A glutamate on one of the target's helices meets both chains of the starting antibody, making a salt bridge with one and a hydrogen bond with the other. The target is coiled-coil-helix-coiled-coil-helix domain-containing protein 7 from Ciona intestinalis, and the binder is an antibody Fv. Every structure and effect here comes from a model's prediction, with nothing measured.

Target: MAGKKTTNYFNRDVNPCVEEQKESIACLEGNNYKKDKCNIPFANYQECVGFWKNVSRKRNQQGIQPAIPTLSEQEQIKRFLGDKLPYIALSDS

Starting design: VH: EVKLQQSGAELVKPGASVKLSCTASGFTVIKYYMHWVKQRPGQGLEWIGRIFAFFSFIKYDPKFQGKATITVDMYSNIAYLRLTSLTSEDTAVYYCGRKVRLTLLDLWGAGTTVTVSS VL: DIELTQSPSSVPVTLGESVSISCRSSTSYDDDGGPPTVYWFLQRPGQSPQLLIYYNNARQSGVSDRFSGSGSGTDFTLRISRVEAGDFGVYYCLQPLDDLPTFGSGTKLEIK

In silico complex, binder last:
């Protein structure tokens, strides 16, 4: 999984896409690390990263701190958009 | 029913501007990425740009920077493409489309023909 | 810039035969940004394009299982089995990069 990891696997304050990342790893583990079996989980993680990067960029342009939304703000945005998010949001258990 | 209704054909003179509309039914445009695609006569497809209006995320292919402006009117549920300083190279069909989750351009409008003629 | 080159540019096909269409990217993202992916579209004469395949091999809802996608790296393939009359038109691949989605050059599927 080298080269695609965020800075912290378990910390949503720096990785809003923790659950999506876990799913991509789980897919690899369940498919003998055959990447071509895991295109959808990979794509979903990348779409998630792209979305939250764009949110952070916009907040920074507007002078909103912290630029990376807090966990509470992330949950508010996810609840508001729901199935309109440009990725499939996975919930923790 | 979910659909995109595009405005009618445009015949315009060189140097003018035109504003094309893409009206959504069955979904709210500000909560989706909306895309614009150009197709010149007998040619392939060219991506112009996209907007996610709720967050004001706007991106253009560099070739269309300064030529095209993408906007959304949330009250009328319409996405717009404005083209400026028209030349014969702008004669094309212009499509709008949307992204839903991982499916890019799962829904397309029927296209608007723009003809730039002196 | 990223370029997607499709081959062949045109292919005549008899109804009921199978055909493969190729899409080649000028770049690969395996080591930089994740596995490379393409989407596939069909544009029938006089119509707007229709999404067939996303992320290499996932079929869009309502698309026949006669369409299948494969590939990795810089080389991608759309296979159409048992070609039907409704399959004729121009096929486009698209690399759905967030910063610059890019369409391929197109492959015209013609009745032989």
């Amino acid at each position: 999984m080298a080269g695609k990891k965020t800075t912290n696997y378990f910390n949503r304050d720096v990785n809003p896409c923790v659950e999506e990342q876990k799913e991509s790893i789980a897919c690899l583990e369940g498919n003998n690390y055959k990447k071509d079996k895991c295109n959808i989980p990979f794509a979903n993680y990348q779409e998630c990263v792209g979305f939250w990067k764009n949110v952070s960029r916009k907040r920074n342009q507007q002078g909103i701190q912290p630029a990376i939304p807090t966990l509470s703000e992330q949950e508010q945005i996810k609840r508001f958009l729901g199935d309109k998010l440009p990725y499939i949001a996975l919930s923790d258990s | 029913e979910v659909k995109l209704q595009q405005s009618g054909a445009e015949l315009v003179k060189p140097g003018a501007s035109v504003k094309l509309s893409c009206t959504a039914s069955g979904f709210t445009v500000i909560k989706y990425y909306m895309h614009w695609v150009k197709q010149r006569p007998g040619q392939g497809l060219e991506w112009i740009g996209r907007i996610f209006a709720f967050f004001s995320f706007i991106k253009y292919d560099p070739k269309f920077q300064g030529k095209a402006t993408i906007t959304v009117d949330m009250y009328s549920n319409i996405a717009y493409l404005r083209l400026t300083s028209l030349t014969s190279e702008d004669t094309a069909v212009y499509y709008c489309g949307r992204k839903v989750r991982l499916t890019l351009l799962d829904l397309w409008g029927a296209g608007t023909t723009v003809t730039v003629s002196s | 810039d990223i370029e997607l080159t499709q081959s062949p540019s045109s292919v005549p096909v008899t109804l009921g035969e199978s055909v493969s269409i190729s899409c080649r990217s000028s770049t690969s993202y395996d080591d930089d940004g994740g596995p490379p992916t393409v989407y596939w579209f069909l544009q029938r004469p006089g119509q707007s394009p229709q999404l067939l395949i996303y992320y290499n091999n996932a079929r869009q809802s309502g698309v026949s299982d006669r369409f299948s996608g494969s590939g990795s790296g810089t080389d991608f393939t759309l296979r159409i089995s048992r070609v039907e009359a409704g399959d004729f038109g121009v096929y486009y691949c698209l690399q759905p990069l967030d910063d610059l989605p890019t369409f391929g050059s197109g492959t015209k599927l013609e009745i032989k």

That glutamate is Glu47. Antibody residues carry HC for heavy chain or LC for light chain and are numbered sequentially along each chain; all other residues are the target's.

## HC 101 and LC 34

HC Arg101 grazes the target loop around Tyr87, and LC Gly34 has no steady contact. What follows from glutamine in place of the arginine and serine in place of the glycine?

Prediction: The variant ranks about level, so the start remains the running best. The glutamine packs on Tyr87 and Ile88 and the serine hydrogen-bonds to Gln46, to no net advantage.

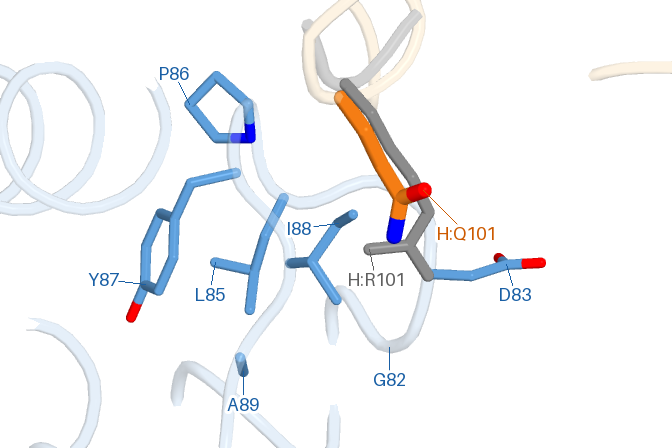
Glutamine in place of HC Arg101 near Tyr87 and Ile88, with the old side chain gray, the new one orange and the target blue. Dashes in these pictures mark polar contacts in a single prediction; the text follows the consensus of the predictions, so the two can differ.

## HC 32

HC Tyr32, in CDR-H1, rests against Lys84. How does histidine do in its place?

Prediction: The variant is more likely to bind, by the model, and becomes the running best. The smaller ring only brushes Lys84, so the contacts do not explain the gain.

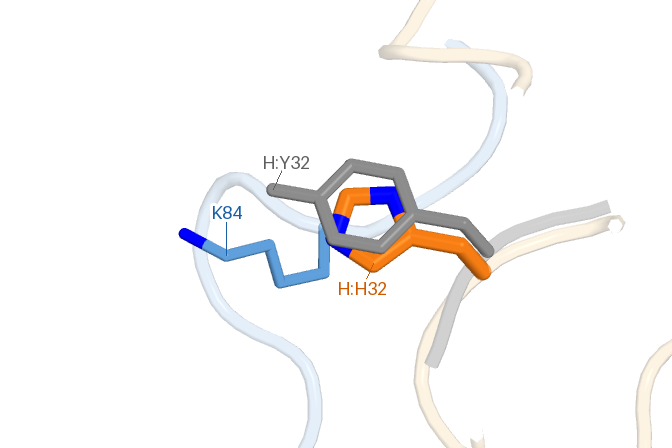
Histidine in place of HC Tyr32, beside Lys84.

## LC 35

LC Pro35, in CDR-L1, packs on Phe42. What about alanine in its place?

Prediction: The ranking holds steady, and proline stays. Alanine leaves Phe42 and just reaches Gln46, suggesting that the proline's packing contributes little.

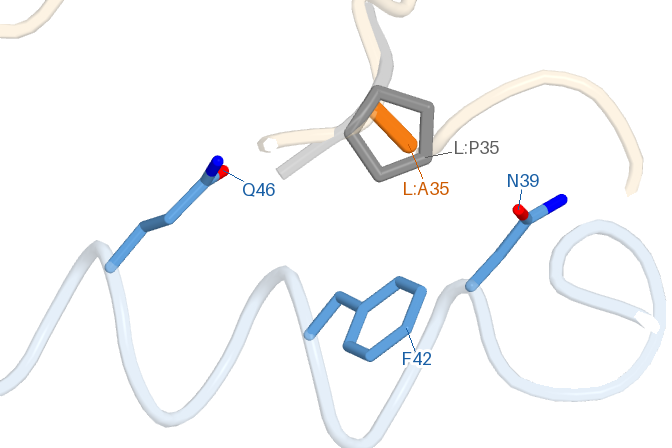
Alanine in place of LC Pro35, near Phe42 and Gln46.

## LC 58

LC Ala58, in CDR-L2, lies against Ile40. What does aspartate do in its place?

Prediction: This change is predicted to impair binding severely and is dropped. The model cannot place the antibody with confidence. A carboxylate pressed against isoleucine would probably shed water without gaining a polar partner.

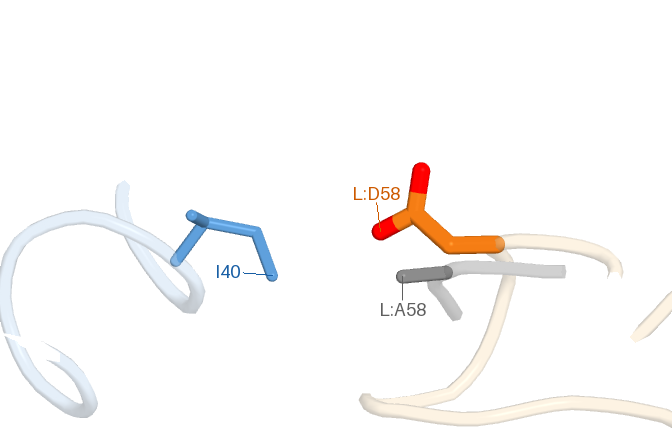
Aspartate in place of LC Ala58, with Ile40.

## LC 34 and 35

LC Gly34 now skims Gln46, while LC Pro35 sits on Phe42. What if phenylalanine takes the place of the glycine, and glutamate that of the proline?

Prediction: The pair ranks higher and is carried forward. The ring covers Tyr45, Gln46 and Val49, and the glutamate forms a salt bridge with Lys35. LC Asn57 also gains a hydrogen bond to the Asp36 backbone. Burying nonpolar surface and pairing charges could both help.

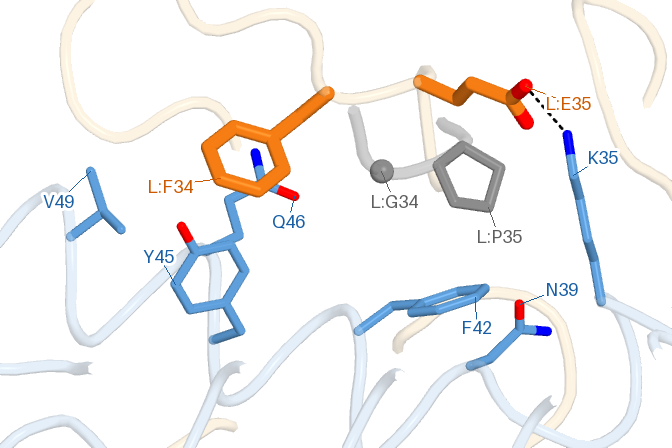
Phenylalanine and glutamate in place of LC Gly34 and Pro35, near Lys35, Tyr45, Gln46 and Val49.

## HC 52 and LC 55

HC Phe52 packs on Leu81 and Pro86. LC Tyr55 lies over Ala43 and Glu47, hydrogen-bonding to Glu47 and, through backbone, to Asn39. Can leucine serve in place of each?

Prediction: The variant ranks lower and is set aside. HC Leu52 merely brushes Phe51, while LC Leu55 packs on Ile40 and Ala43 without the hydrogen bonds. Losing either ring's reach, or the tyrosine hydroxyl, could be responsible.

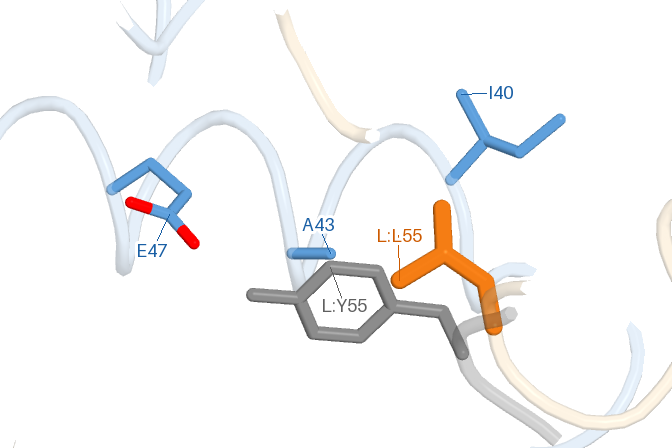
Leucine in place of LC Tyr55, near Ile40, Ala43 and Glu47.

## HC 102 and LC 34

HC Leu102, in CDR-H3, packs on Ala43, Asn44 and Glu47; LC Phe34 covers Tyr45, Gln46 and Val49. What comes of asparagine in place of the leucine and serine in place of the phenylalanine?

Prediction: By the model, binding is far less likely, and neither change is kept. No reliable arrangement of the complex emerges. Both changes remove hydrophobic packing, a plausible cause that cannot be pinned on either alone.

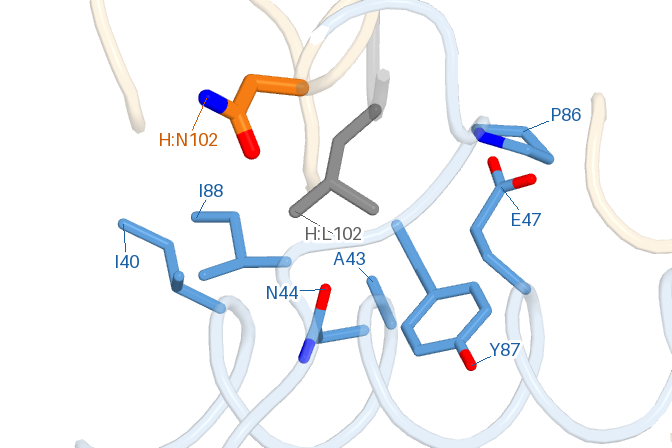
Asparagine in place of HC Leu102, with Ala43, Asn44 and Glu47.

## HC 54 and 56

In CDR-H2, HC Phe54 rests on Phe80 and HC Ser56 grazes Lys58. How do tyrosine in place of the phenylalanine and glutamate in place of the serine fare?

Prediction: The ranking barely moves, and the running best stands. Tyrosine keeps the Phe80 contact and glutamate pairs with Lys58. That salt bridge may do little more than replace interactions with water.

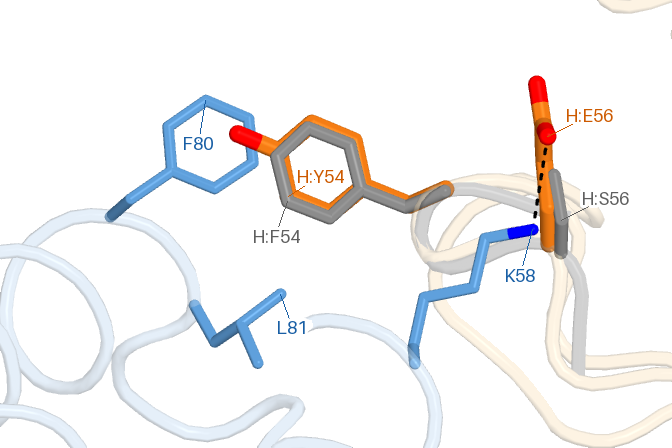
Tyrosine and glutamate in place of HC Phe54 and Ser56, near Phe80 and Lys58.

## HC 56 and 100

HC Ser56 still grazes Lys58, and HC Val100 has no lasting contact. What about glycine in place of the serine and histidine in place of the valine?

Prediction: Together they are predicted to improve binding, and both are kept. Glycine stays lightly against Lys58, histidine brushes Asp83 and Lys84, and HC Leu102 trades Ala43 for Tyr87. Such faint contacts explain little; the loops may simply settle better.

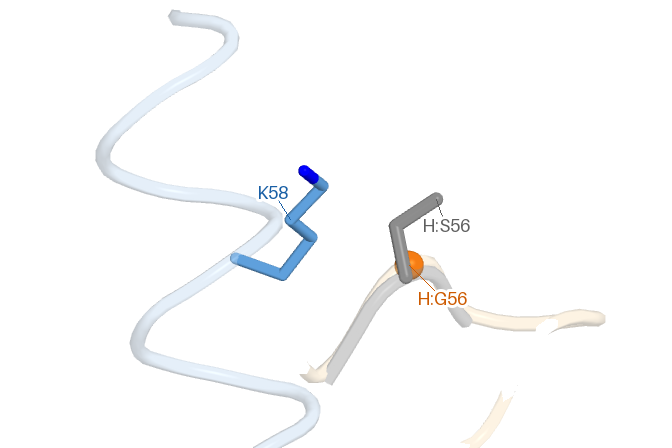
Glycine in place of HC Ser56, beside Lys58.

## HC 55 and LC 30

HC Phe55 sits among Phe51, Val55, Ile77 and Leu81, while LC Asp30 skims Gln46. What happens with tyrosine in place of the phenylalanine and glutamate in place of the aspartate?

Prediction: The variant ranks far lower and is discarded. Tyrosine retains Phe51 and Ile77, glutamate hydrogen-bonds to Gln46, and HC Phe52 leaves Pro86. A hydroxyl may fit poorly in this hydrophobic patch, though the glutamate cannot be cleared.

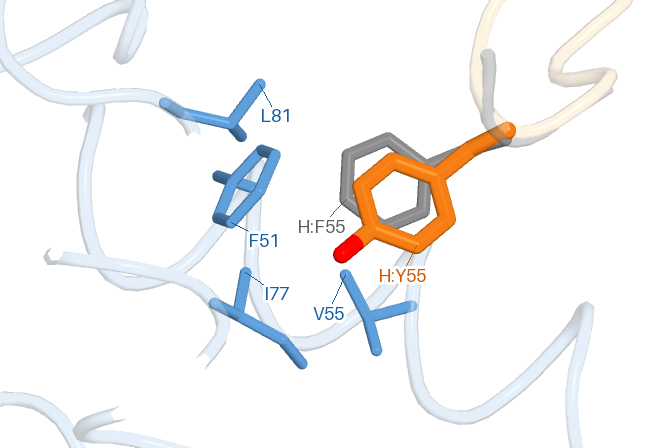
Tyrosine in place of HC Phe55, among Phe51, Val55, Ile77 and Leu81.

## HC 57 and LC 31

HC Phe57 spans Phe51, Asn54, Val55 and Lys58; LC Asp31 has no steady partner. What results from leucine in place of the phenylalanine and glutamate in place of the aspartate?

Prediction: Binding is about as likely as before, by the model, and neither is adopted. Leucine gives up only Phe51, and glutamate forms salt bridges with Lys53 and Arg57. The effects may be small, or may cancel.

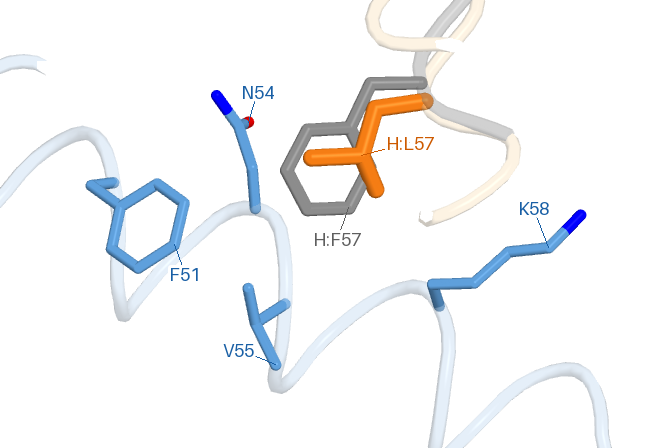
Leucine in place of HC Phe57, near Phe51, Asn54, Val55 and Lys58.

## HC 33 and LC 98

HC Tyr33 packs on Pro86, and both it and LC Asp98 hydrogen-bond to Asn54. How does the design take phenylalanine in place of the tyrosine and glycine in place of the aspartate?

Prediction: It ranks lower, so the original residues stay. The ring still meets Pro86, but HC Phe52 no longer does, and the glycine has no steady contact. Depriving Asn54 of these polar partners is the likely cost.

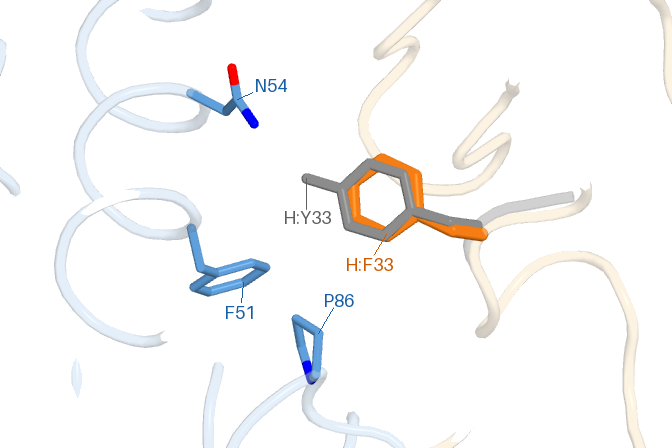
Phenylalanine in place of HC Tyr33, near Asn54 and Pro86.

## HC 33 and 101

HC Tyr33 links Asn54 and Pro86. HC Arg101 now packs on Asp83 and Ile88 and hydrogen-bonds to the Tyr87 backbone. What of lysine in place of the tyrosine and aspartate in place of the arginine?

Prediction: The pair is predicted to impair binding greatly and is dropped. The antibody shifts: lysine pairs with Glu47, aspartate loses the target, and HC Lys31 leaves Phe80, Leu81 and Lys84. HC Arg50 ends up near the like-charged Arg57. Repulsion between the new aspartate and Asp83 may contribute, as may the missing ring.

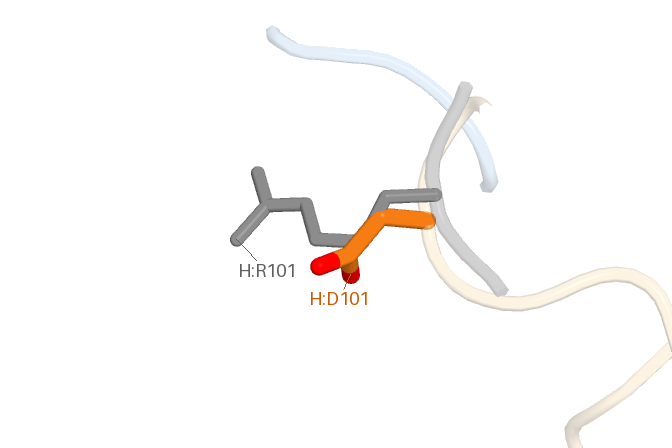
Aspartate in place of HC Arg101, with the old binder laid onto the new pose and no target residue close enough to draw.

## LC 34 and 99

LC Phe34 lies across Tyr45, Gln46 and Val49, and LC Asp99 brushes Asn54 and Arg57. What about threonine in place of the phenylalanine and valine in place of the aspartate?

Prediction: The ranking falls far lower, and neither is kept. Threonine reaches only Gln46, and valine makes no steady contact. LC Asp32 loses its salt bridge with Lys53, and LC Asp98 its bond to Asn54. Less packing and less negative charge may together loosen the light chain.

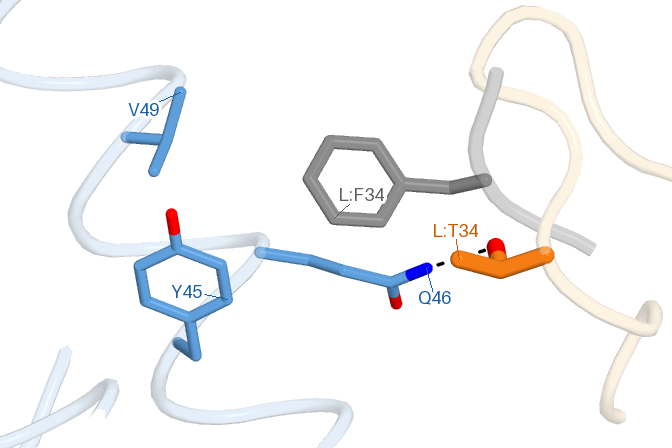
Threonine in place of LC Phe34, near Tyr45, Gln46 and Val49.

## HC 54 and 55

HC Phe54 rests on Phe80, and HC Phe55 contacts Phe51, Val55, Ile77 and Leu81. What if tyrosine takes the place of the first and leucine that of the second?

Prediction: The variant is more likely to bind, by the model, and becomes the running best. Tyrosine covers Phe80 and Leu81, leucine packs only on Phe51, and HC Phe52 trades Pro86 for Phe51. A smaller side chain may let neighboring rings settle, but neither change is tested alone.

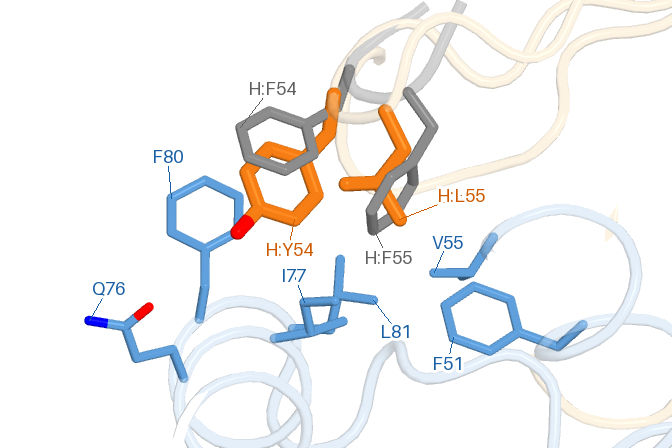
Tyrosine and leucine in place of HC Phe54 and Phe55, near Phe51, Phe80 and Leu81.

## HC 57 and LC 29

HC Phe57 still spans Phe51, Asn54, Val55 and Lys58, while LC Tyr29 has no steady contact. What does leucine do in place of each?

Prediction: The variant ranks about level and is not adopted. HC Leu57 again loses only Phe51, and LC Leu29 stays off the target. The ring at HC 57 appears dispensable.

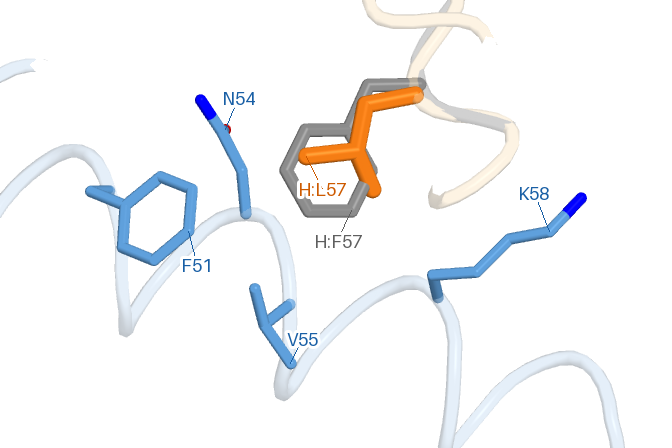
Leucine in place of HC Phe57, with Phe51, Asn54, Val55 and Lys58.

## HC 57 and 102

HC Phe57 has those same partners, and HC Leu102 packs on Asn44, Glu47 and Tyr87. What follows from leucine in place of the phenylalanine and phenylalanine in place of the leucine?

Prediction: The exchange ranks lower and is set aside. HC Leu57 behaves as before, while HC Phe102 meets Ile40, Ala43, Glu47 and Ile88. CDR-L2 loses hydrogen bonds to Asn39 and Asp36. Since HC Leu57 is tolerated in other variants, crowding by the new ring is the likelier cause.

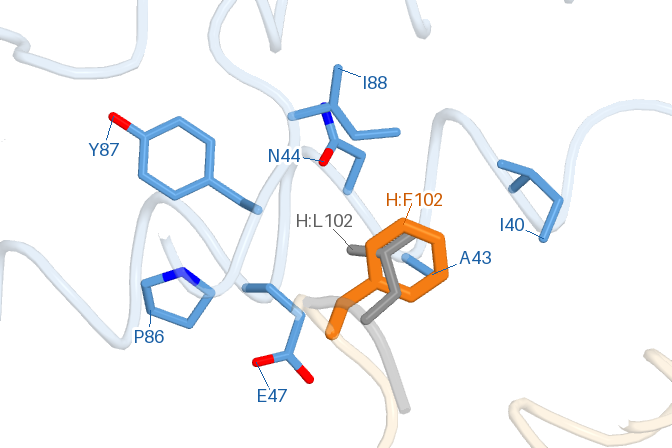
Phenylalanine in place of HC Leu102, near Ile40, Ala43, Glu47 and Ile88.

## HC 33 and LC 55

HC Tyr33 engages Asn54 and Pro86, and LC Tyr55 engages Asn39, Ala43 and Glu47. How do isoleucine in place of the first and arginine in place of the second fare?

Prediction: By the model, binding is much less likely, and both are dropped. Isoleucine just grazes Pro86. Arginine stays on Ala43 but hydrogen-bonds to Gln46 instead of pairing with Glu47, and HC Lys31 leaves Phe80 and Leu81. Neither replacement seems to reproduce tyrosine's combination of flat ring and hydroxyl.

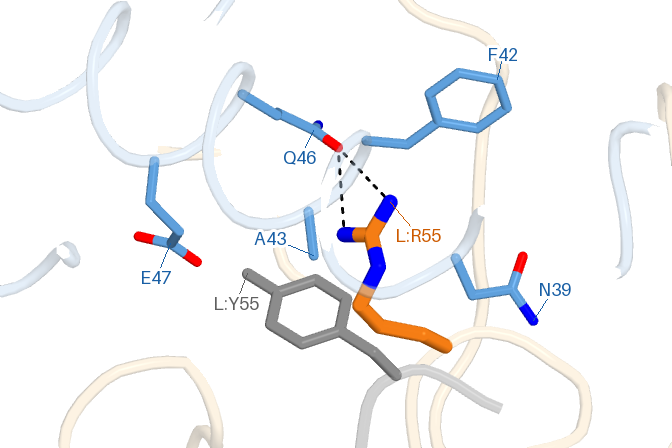
Arginine in place of LC Tyr55, near Ala43, Gln46 and Glu47.

## What the target wants

The best design overall carries HC His32, Tyr54, Leu55, Gly56 and His100 with LC Phe34 and Glu35. It ranks far higher than the start, with a confidently predicted interface.

Final design: VH: EVKLQQSGAELVKPGASVKLSCTASGFTVIKHYMHWVKQRPGQGLEWIGRIFAYLGFIKYDPKFQGKATITVDMYSNIAYLRLTSLTSEDTAVYYCGRKHRLTLLDLWGAGTTVTVSS VL: DIELTQSPSSVPVTLGESVSISCRSSTSYDDDGFEPTVYWFLQRPGQSPQLLIYYNNARQSGVSDRFSGSGSGTDFTLRISRVEAGDFGVYYCLQPLDDLPTFGSGTKLEIK

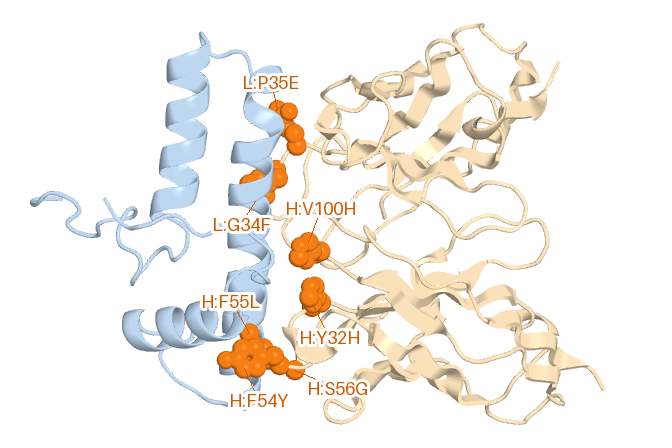
The final complex, with the target pale blue, the binder pale orange and side chains differing from the start as orange spheres.

The predictions favor hydrophobic cover for Phe51, Phe80 and Leu81: rings at HC 52 and 54, leucine at HC 55, and phenylalanine or leucine at HC 57. Along the helix, they favor a small nonpolar LC 58 against Ile40, leucine at HC 102 against Asn44, and an aromatic LC 34 over Tyr45 and Val49.

The favored design also supplies specific polar partners. Glu47 takes HC Lys99 and LC Tyr55, Asn54 takes HC Tyr33 and LC Asp98, and Lys35 and Lys53 take LC Glu35 and Asp32. HC Lys31 and Arg101 hold the stretch from Phe80 to Ile88, though glutamine is tolerated at HC 101 early on.

The predictions argue most directly against aspartate at LC 58. Evidence from paired changes also warns against replacing HC Tyr33 or LC Tyr55, shrinking LC Phe34, or using tyrosine at HC 55, aspartate at HC 101, or asparagine or phenylalanine at HC 102. Variants adding salt bridges to Lys58, or to Lys53 and Arg57, bring no predicted gain.